Editing a nanobody against a glycerol dehydratase reactivation factor subunit

The target is the small subunit of glycerol dehydratase reactivation factor from Actinomycetota.

Target sequence: MRNVPAQVPTIKLHANSKITDDQLTQVLLGVEEESVPIEVVREDELNPLELAHNAAIASSLGIGIGISLDYVVVTTEKLPTERPYMATWLGDSWINDRHVGENAARLVKRTPLLRLALERSA

Starting nanobody, numbered sequentially rather than by an antibody scheme: QLQLVESGGGLVQAGGSMRLSCAASGFSEYAPIGWHRQAPGKQRELVAKILGDRTGYDDSVKGRFTISRDNTKNTVYLQMNSLKVEDTAVYYCAAFDLEGNRAGFYWGQGTQVTVSS

All structures and binding outcomes here are computer predictions, not measurements.

1. What does Leu51Met/Leu98Phe do to the starting nanobody? The model cannot place that design on the target with confidence, so these leucines, in CDR2 and CDR3, have no assignable contacts. Predicted binding is about the same after the edits. Both positions remain hydrophobic, the placement remains uncertain, and the starting sequence stays the working design.

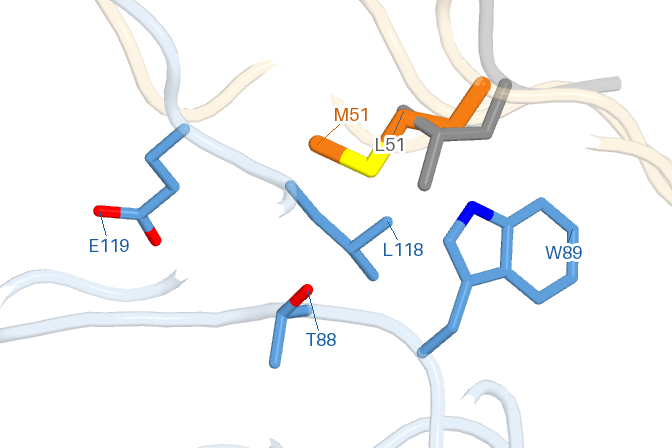
Leu51Met, with the old side chain in gray, the new one in orange, and target residues Thr88, Trp89, Leu118 and Glu119 in blue. Only one of the repeated predictions is pictured each time, with dashes for its possible hydrogen bonds; a bond that most other predictions lack is treated as absent in the text.

2. How does Asp53Met/Phe96Tyr fare? It removes a negative charge from CDR2 and adds a hydroxyl to a CDR3 ring, at positions with no known partners. The variant is inferior by the score and is dropped. No dependable pose emerges to explain why.

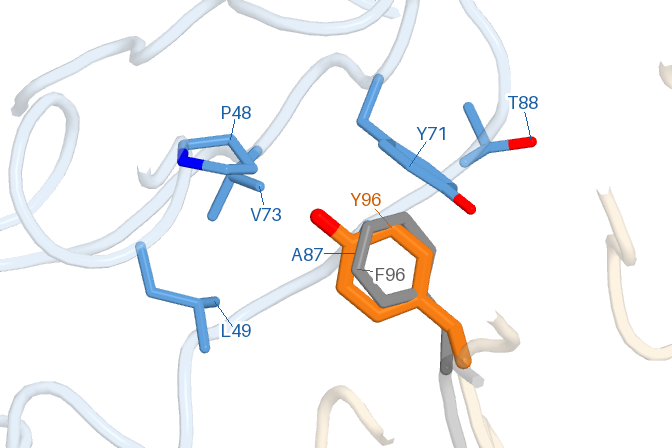
Phe96Tyr shown with target residues Pro48, Leu49, Tyr71 and Ala87.

3. What happens with Lys49Trp/Arg102Tyr? Two positively charged residues, in CDR2 and CDR3, become aromatic, and neither has established contacts. Predicted binding is weaker, so the working design stands. The added rings bring no well-defined interface.

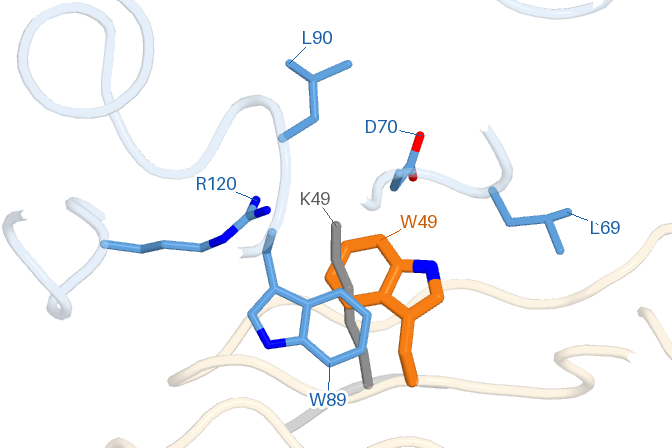
Lys49Trp alongside the target's Asp70, Trp89 and Leu90.

4. What about Arg102Gln/Phe105Trp, both in CDR3? One edit removes a charge and the other enlarges a ring, again with the original partners unknown. By the model, this variant is less likely to bind, and it is set aside. Its position on the target is too uncertain to suggest a cause.

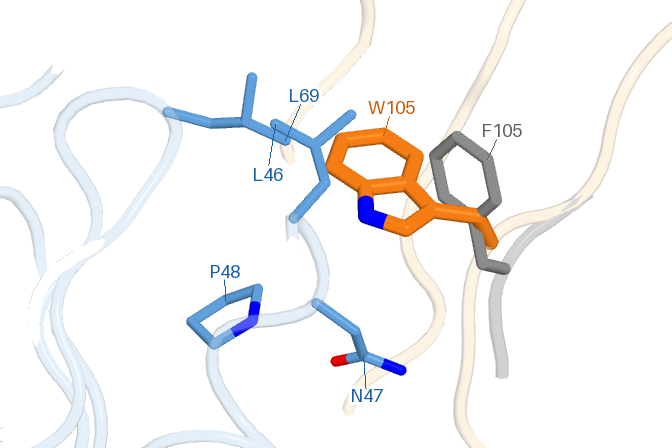
Phe105Trp with target Leu46, Asn47, Pro48 and Leu69, the old binder overlaid on the new pose.

5. Where does Gly34Ala/Arg54Phe lead? CDR1 gains a methyl group and CDR2 trades a charge for a ring, at sites whose contacts are unresolved. The pair is expected to reduce affinity and is not kept. With the pose still in doubt, contacts cannot explain the loss.

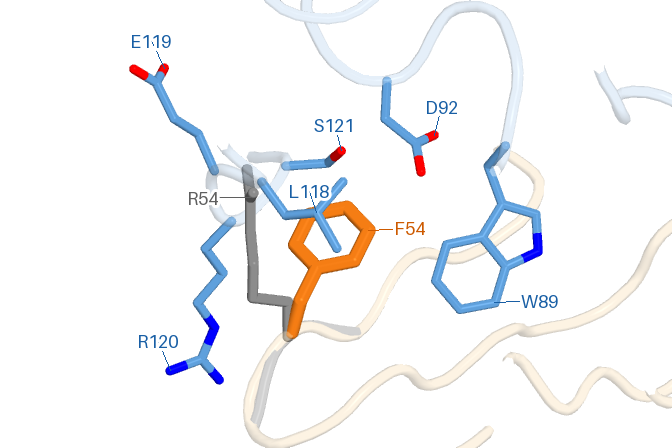
Arg54Phe with target Trp89, Asp92 and Leu118, the old binder superimposed on the new pose.

6. How does the model respond to Lys49Leu/Arg54Lys? Of these two basic CDR2 residues, neither with a defined partner, the first becomes hydrophobic and the second keeps its charge. The result is inferior by the score and is discarded. It too lacks a reliable placement.

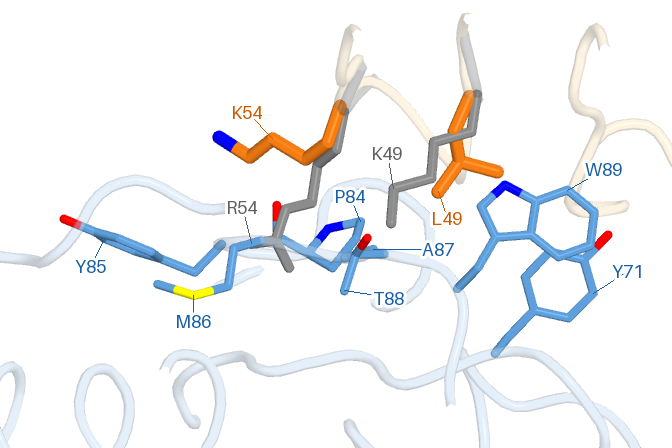
Lys49Leu/Arg54Lys with target Tyr71 and Pro84 through Trp89, the old binder laid over the new pose.

7. What is the effect of Lys49Val/Arg102Asp? It removes one positive charge and reverses another, with no trustworthy contacts to start from. Predicted binding weakens, and the working design is unchanged. The complex stays too poorly defined to show why.

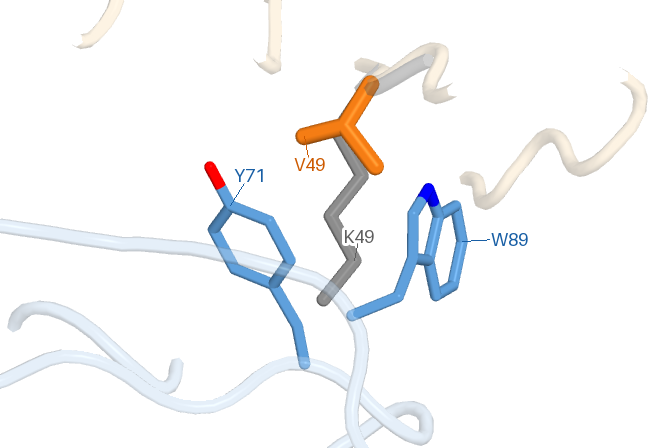
Lys49Val with target Tyr71 and Trp89, the old binder overlaid on the new pose.

8. What comes of Phe96Arg/Gly104Arg? Two long, positively charged side chains enter CDR3 in place of residues with undetermined partners. The model finds the variant less likely to bind, so neither edit is kept. There is again no firm pose to interpret.

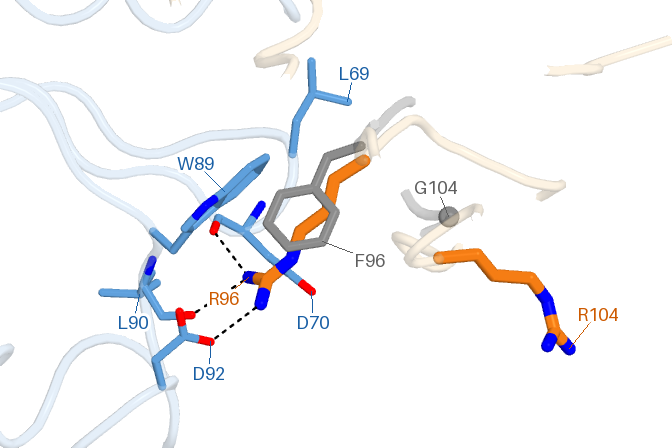
Phe96Arg/Gly104Arg with target Asp70, Trp89 and Asp92, the old binder superimposed on the new pose.

9. How does Tyr30Asp/Leu51Arg fare? It puts an acid in CDR1 and a base in CDR2, replacing residues with no assignable contacts. Predicted binding is stronger, and this becomes the working design. The nanobody now has a defined pose: its Asp30 forms a salt bridge with target Arg120, while its Arg51 lies against target Trp89 and pairs with target Asp92. Complementary charges plausibly help fix the orientation, though the round cannot divide the credit between the edits.

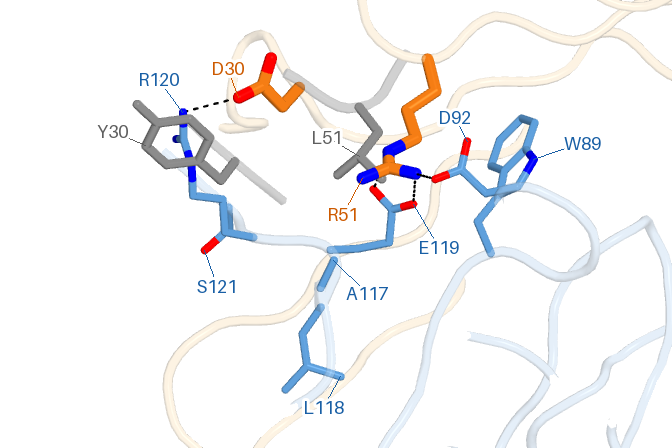
Tyr30Asp/Leu51Arg shown with the target's Trp89, Asp92 and Arg120.

10. What do the charge-preserving edits Lys49Arg/Glu99Asp do? In the working design, Lys49 forms a salt bridge with target Asp70 and rests on target Trp89, while Glu99 in CDR3 makes no lasting contact. The two designs are about level by the score, so the edits are not adopted. Arg49 still meets Trp89 but exchanges the salt bridge for a hydrogen bond to the backbone of target Leu90, and Asp99 has no regular partner either. One polar contact may simply compensate for the other.

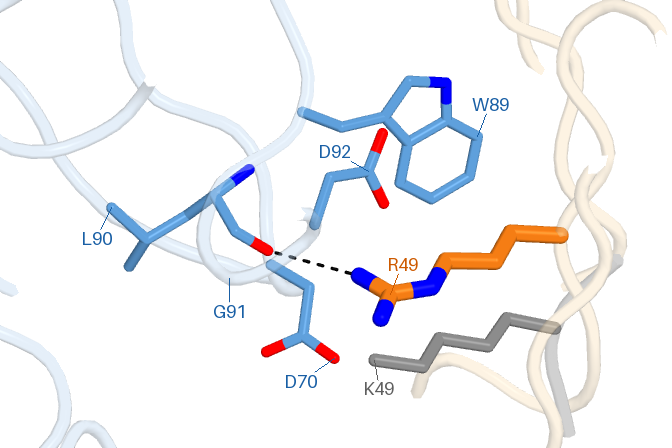
Lys49Arg with target residues Asp70, Trp89, Leu90 and Asp92.

11. What follows from Arg51Ile/Phe105Gly? Arg51 engages target Trp89 and Asp92, and Phe105 sits against target Pro48, Leu49, Leu69 and Tyr71. The edits are expected to reduce affinity and are dropped. The model can no longer settle on a pose. Isoleucine cannot form a salt bridge and glycine has no side chain to cover a hydrophobic patch, so either loss could be responsible.

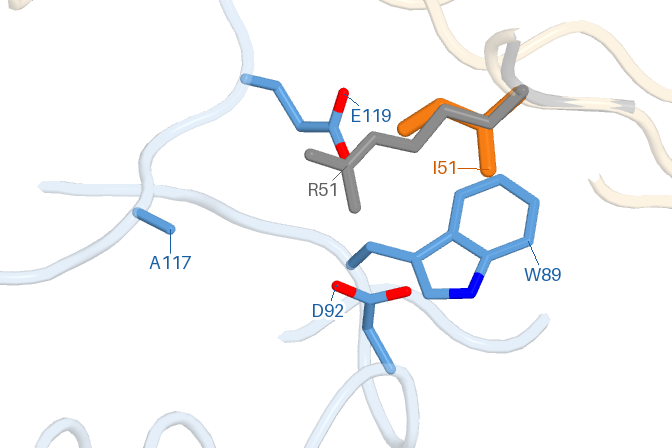
Arg51Ile with target Trp89 and Asp92, the variant overlaid on the earlier design's pose.

12. What about Pro32Lys/Lys49Ile? Pro32, in CDR1, and Lys49 both touch target Trp89, and the lysine also pairs with target Asp70. Predicted binding is far weaker, and the working design stands. The placement becomes unreliable, so new contacts cannot be read. Removing a charge beside an acid may be costly, as may adding one where proline offered a nonpolar surface.

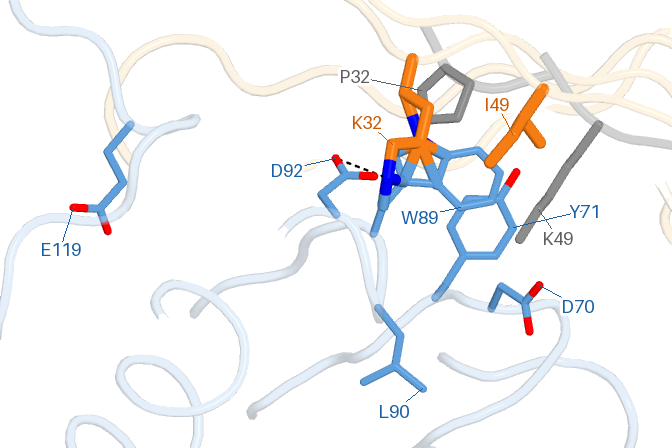
Pro32Lys/Lys49Ile alongside target Asp70, Tyr71, Trp89 and Asp92.

13. How does Phe27Trp/Lys49Val compare? Phe27 in CDR1 has no consistent partner, whereas Lys49 contacts target Asp70 and Trp89. By the model, the variant is much less likely to bind, and it is rejected. It has no dependable pose. A short, uncharged valine probably cannot replace the lysine's contacts, although the bulkier ring at position 27 could also contribute.

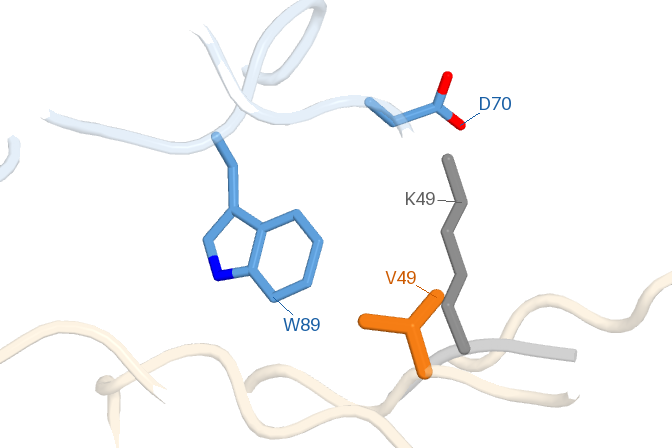
Lys49Val with the target's Asp70 and Trp89.

14. What happens with Pro32Met/Leu98Tyr? Pro32 rests on target Trp89, and Leu98 only grazes target Ala87. This variant is superior by the score and becomes the working design. Met32 contacts target Thr88 as well as Trp89, and Tyr98 brushes target Ala87 and Leu116. Elsewhere, the nanobody's Arg54 loses a hydrogen bond to the backbone of target Asp92. The longer, flexible methionine may cover this target strand more fully, but its effect is not separated from the tyrosine's.

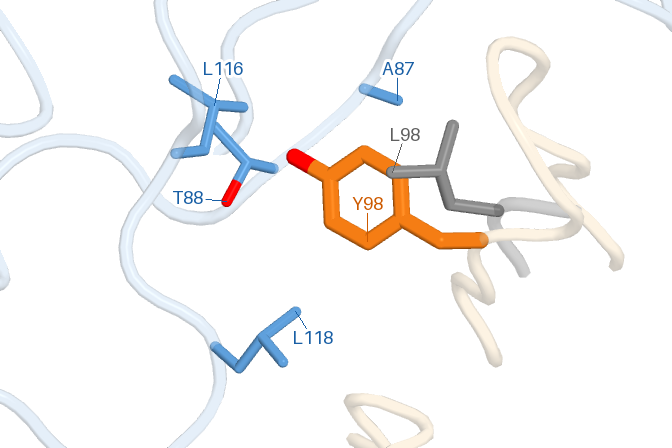
Leu98Tyr with target Ala87, Thr88, Leu116 and Leu118, the old binder laid over the new pose.

15. Where does Arg54Trp/Phe96Leu lead? Arg54 forms a hydrogen bond with target Ser121, and Phe96 lies against target Ala87. Predicted binding is far stronger, and both edits enter the working design. Trp54 spreads across target Trp89, Asp92 and Leu118, while Leu96 meets target Leu49, Tyr71 and Ala87. New hydrogen bonds also appear, from the nanobody's Arg51 and Tyr98 to the backbone of target Ala87, and between the backbone of its Gly100 and target Arg83. The broad indole and the smaller leucine may together let the loops seat more closely, though neither edit is tested alone.

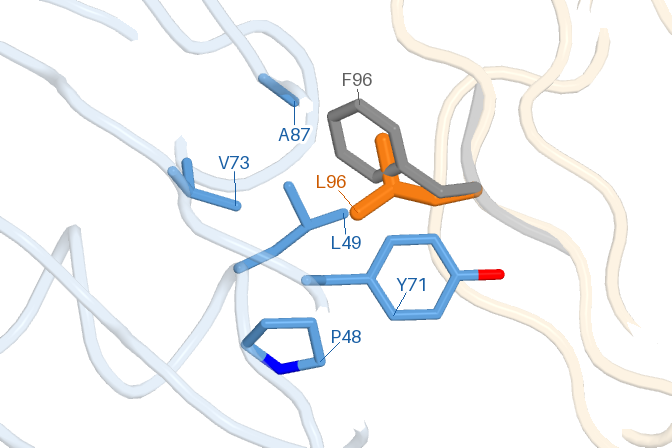
Phe96Leu with target Leu49, Tyr71, Val73 and Ala87, the old binder overlaid on the new pose.

16. What is the effect of Lys49Trp/Gly104His? Lys49 still rests on target Trp89 but now pairs with target Asp92, and Gly104 lightly touches target Leu49 and Glu82. The edits are expected to reduce affinity sharply and are not kept. Trp49 retains the Trp89 contact without the salt bridge, and His104 only skims Leu49. The pose shifts: the nanobody's Arg51 and Tyr98 lose their hydrogen bonds to target Ala87, and Tyr98 leaves target Met86. Lost charge or added bulk at either site may be unseating the loops.

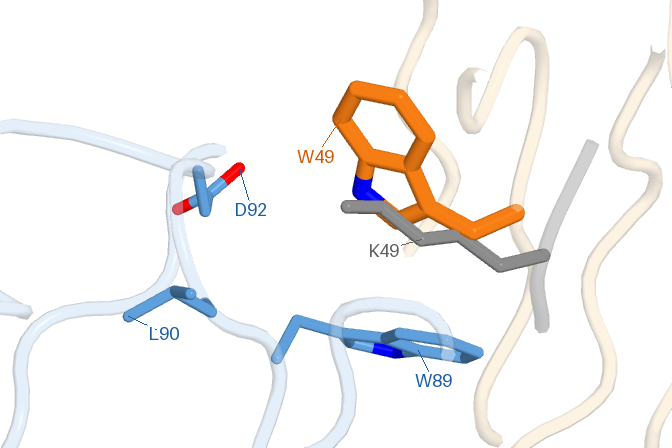
Lys49Trp shown with target Trp89, Leu90 and Asp92.

17. How does the model respond to Trp54Arg/Tyr98Arg? Trp54 covers target Trp89, Asp92 and Leu118. Tyr98 lies along target Pro84, Met86 and Ala87, with hydrogen bonds to the Ala87 backbone and, through its own backbone, to target Arg83. The variant is far inferior by the score and is discarded. Arg54 makes only glancing contact with Asp92, as does Arg98 with Ala87. The nanobody's Gly100 loses its bond to Arg83, although its Lys49 regains a salt bridge with target Asp70. The flexible, charged arginines seem unable to replace the packing of the two rings.

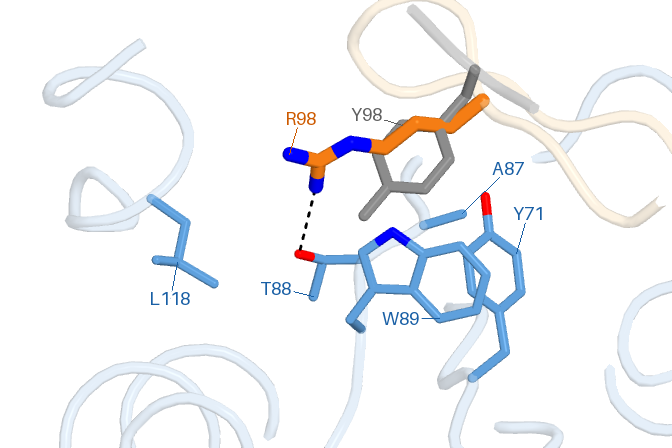
Tyr98Arg with target Tyr71, Ala87, Thr88 and Trp89, the old binder superimposed on the new pose.

18. What comes of Asp30Tyr/Phe105Asp? Asp30 no longer has a steady partner, while Phe105 contacts target Asn47, Pro48, Leu49, Leu69 and Tyr71. Predicted binding is much weaker, so the working design stays. No reliable pose survives. A carboxylate facing that largely hydrophobic patch is the likelier cause, but the return to Tyr30 cannot be excluded.

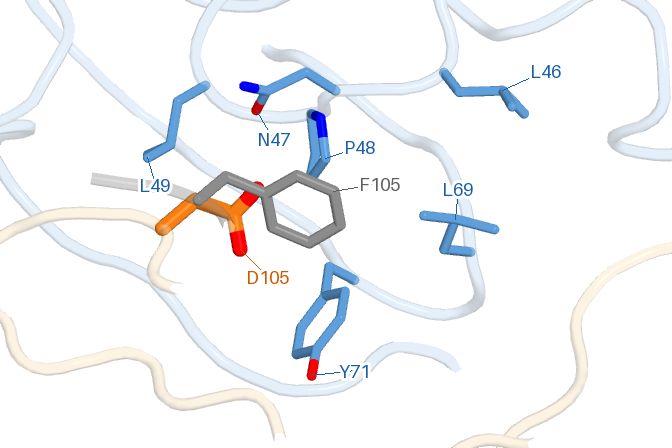
Phe105Asp alongside target Asn47, Pro48, Leu49, Leu69 and Tyr71.

The best design overall is the one from round 15, carrying Tyr30Asp/Pro32Met/Leu51Arg/Arg54Trp/Phe96Leu/Leu98Tyr. Its predicted binding is far stronger than the starting nanobody's, and its interface is modelled with confidence.

Final sequence: QLQLVESGGGLVQAGGSMRLSCAASGFSEDAMIGWHRQAPGKQRELVAKIRGDWTGYDDSVKGRFTISRDNTKNTVYLQMNSLKVEDTAVYYCAALDYEGNRAGFYWGQGTQVTVSS

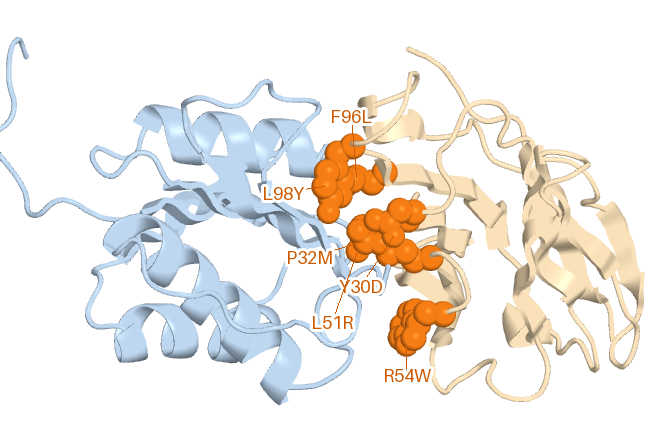
The whole final complex, with the target in pale blue, the nanobody in pale orange, and side chains that differ from the start as orange spheres.

The predictions favor a binder that covers the target strand around Ala87 and Trp89, together with the hydrophobic patch formed by Pro48, Leu49, Leu69 and Tyr71. Along the strand, they favor a flexible nonpolar side chain at nanobody position 32, whose backbone also bonds to target Tyr71, a broad aromatic at 54, and a ring that can hydrogen bond at 98. On the patch, they favor leucine at 96 and phenylalanine at 105, with framework His36 and Trp107 also meeting target Leu69.

Long basic side chains supply polar contacts: the nanobody's Lys49 pairs with target Asp92, and its Arg51 bonds to the backbone of target Ala87. Arginine appears tolerated at 49, judging from an earlier working design. The CDR3 backbone at 98 and 100 holds target Arg83.

Because every edit comes in a pair, these preferences are inferences. With that caution, the predictions argue against uncharged residues at 49, glycine or aspartate at 105, and arginines in place of the rings at 54 and 98.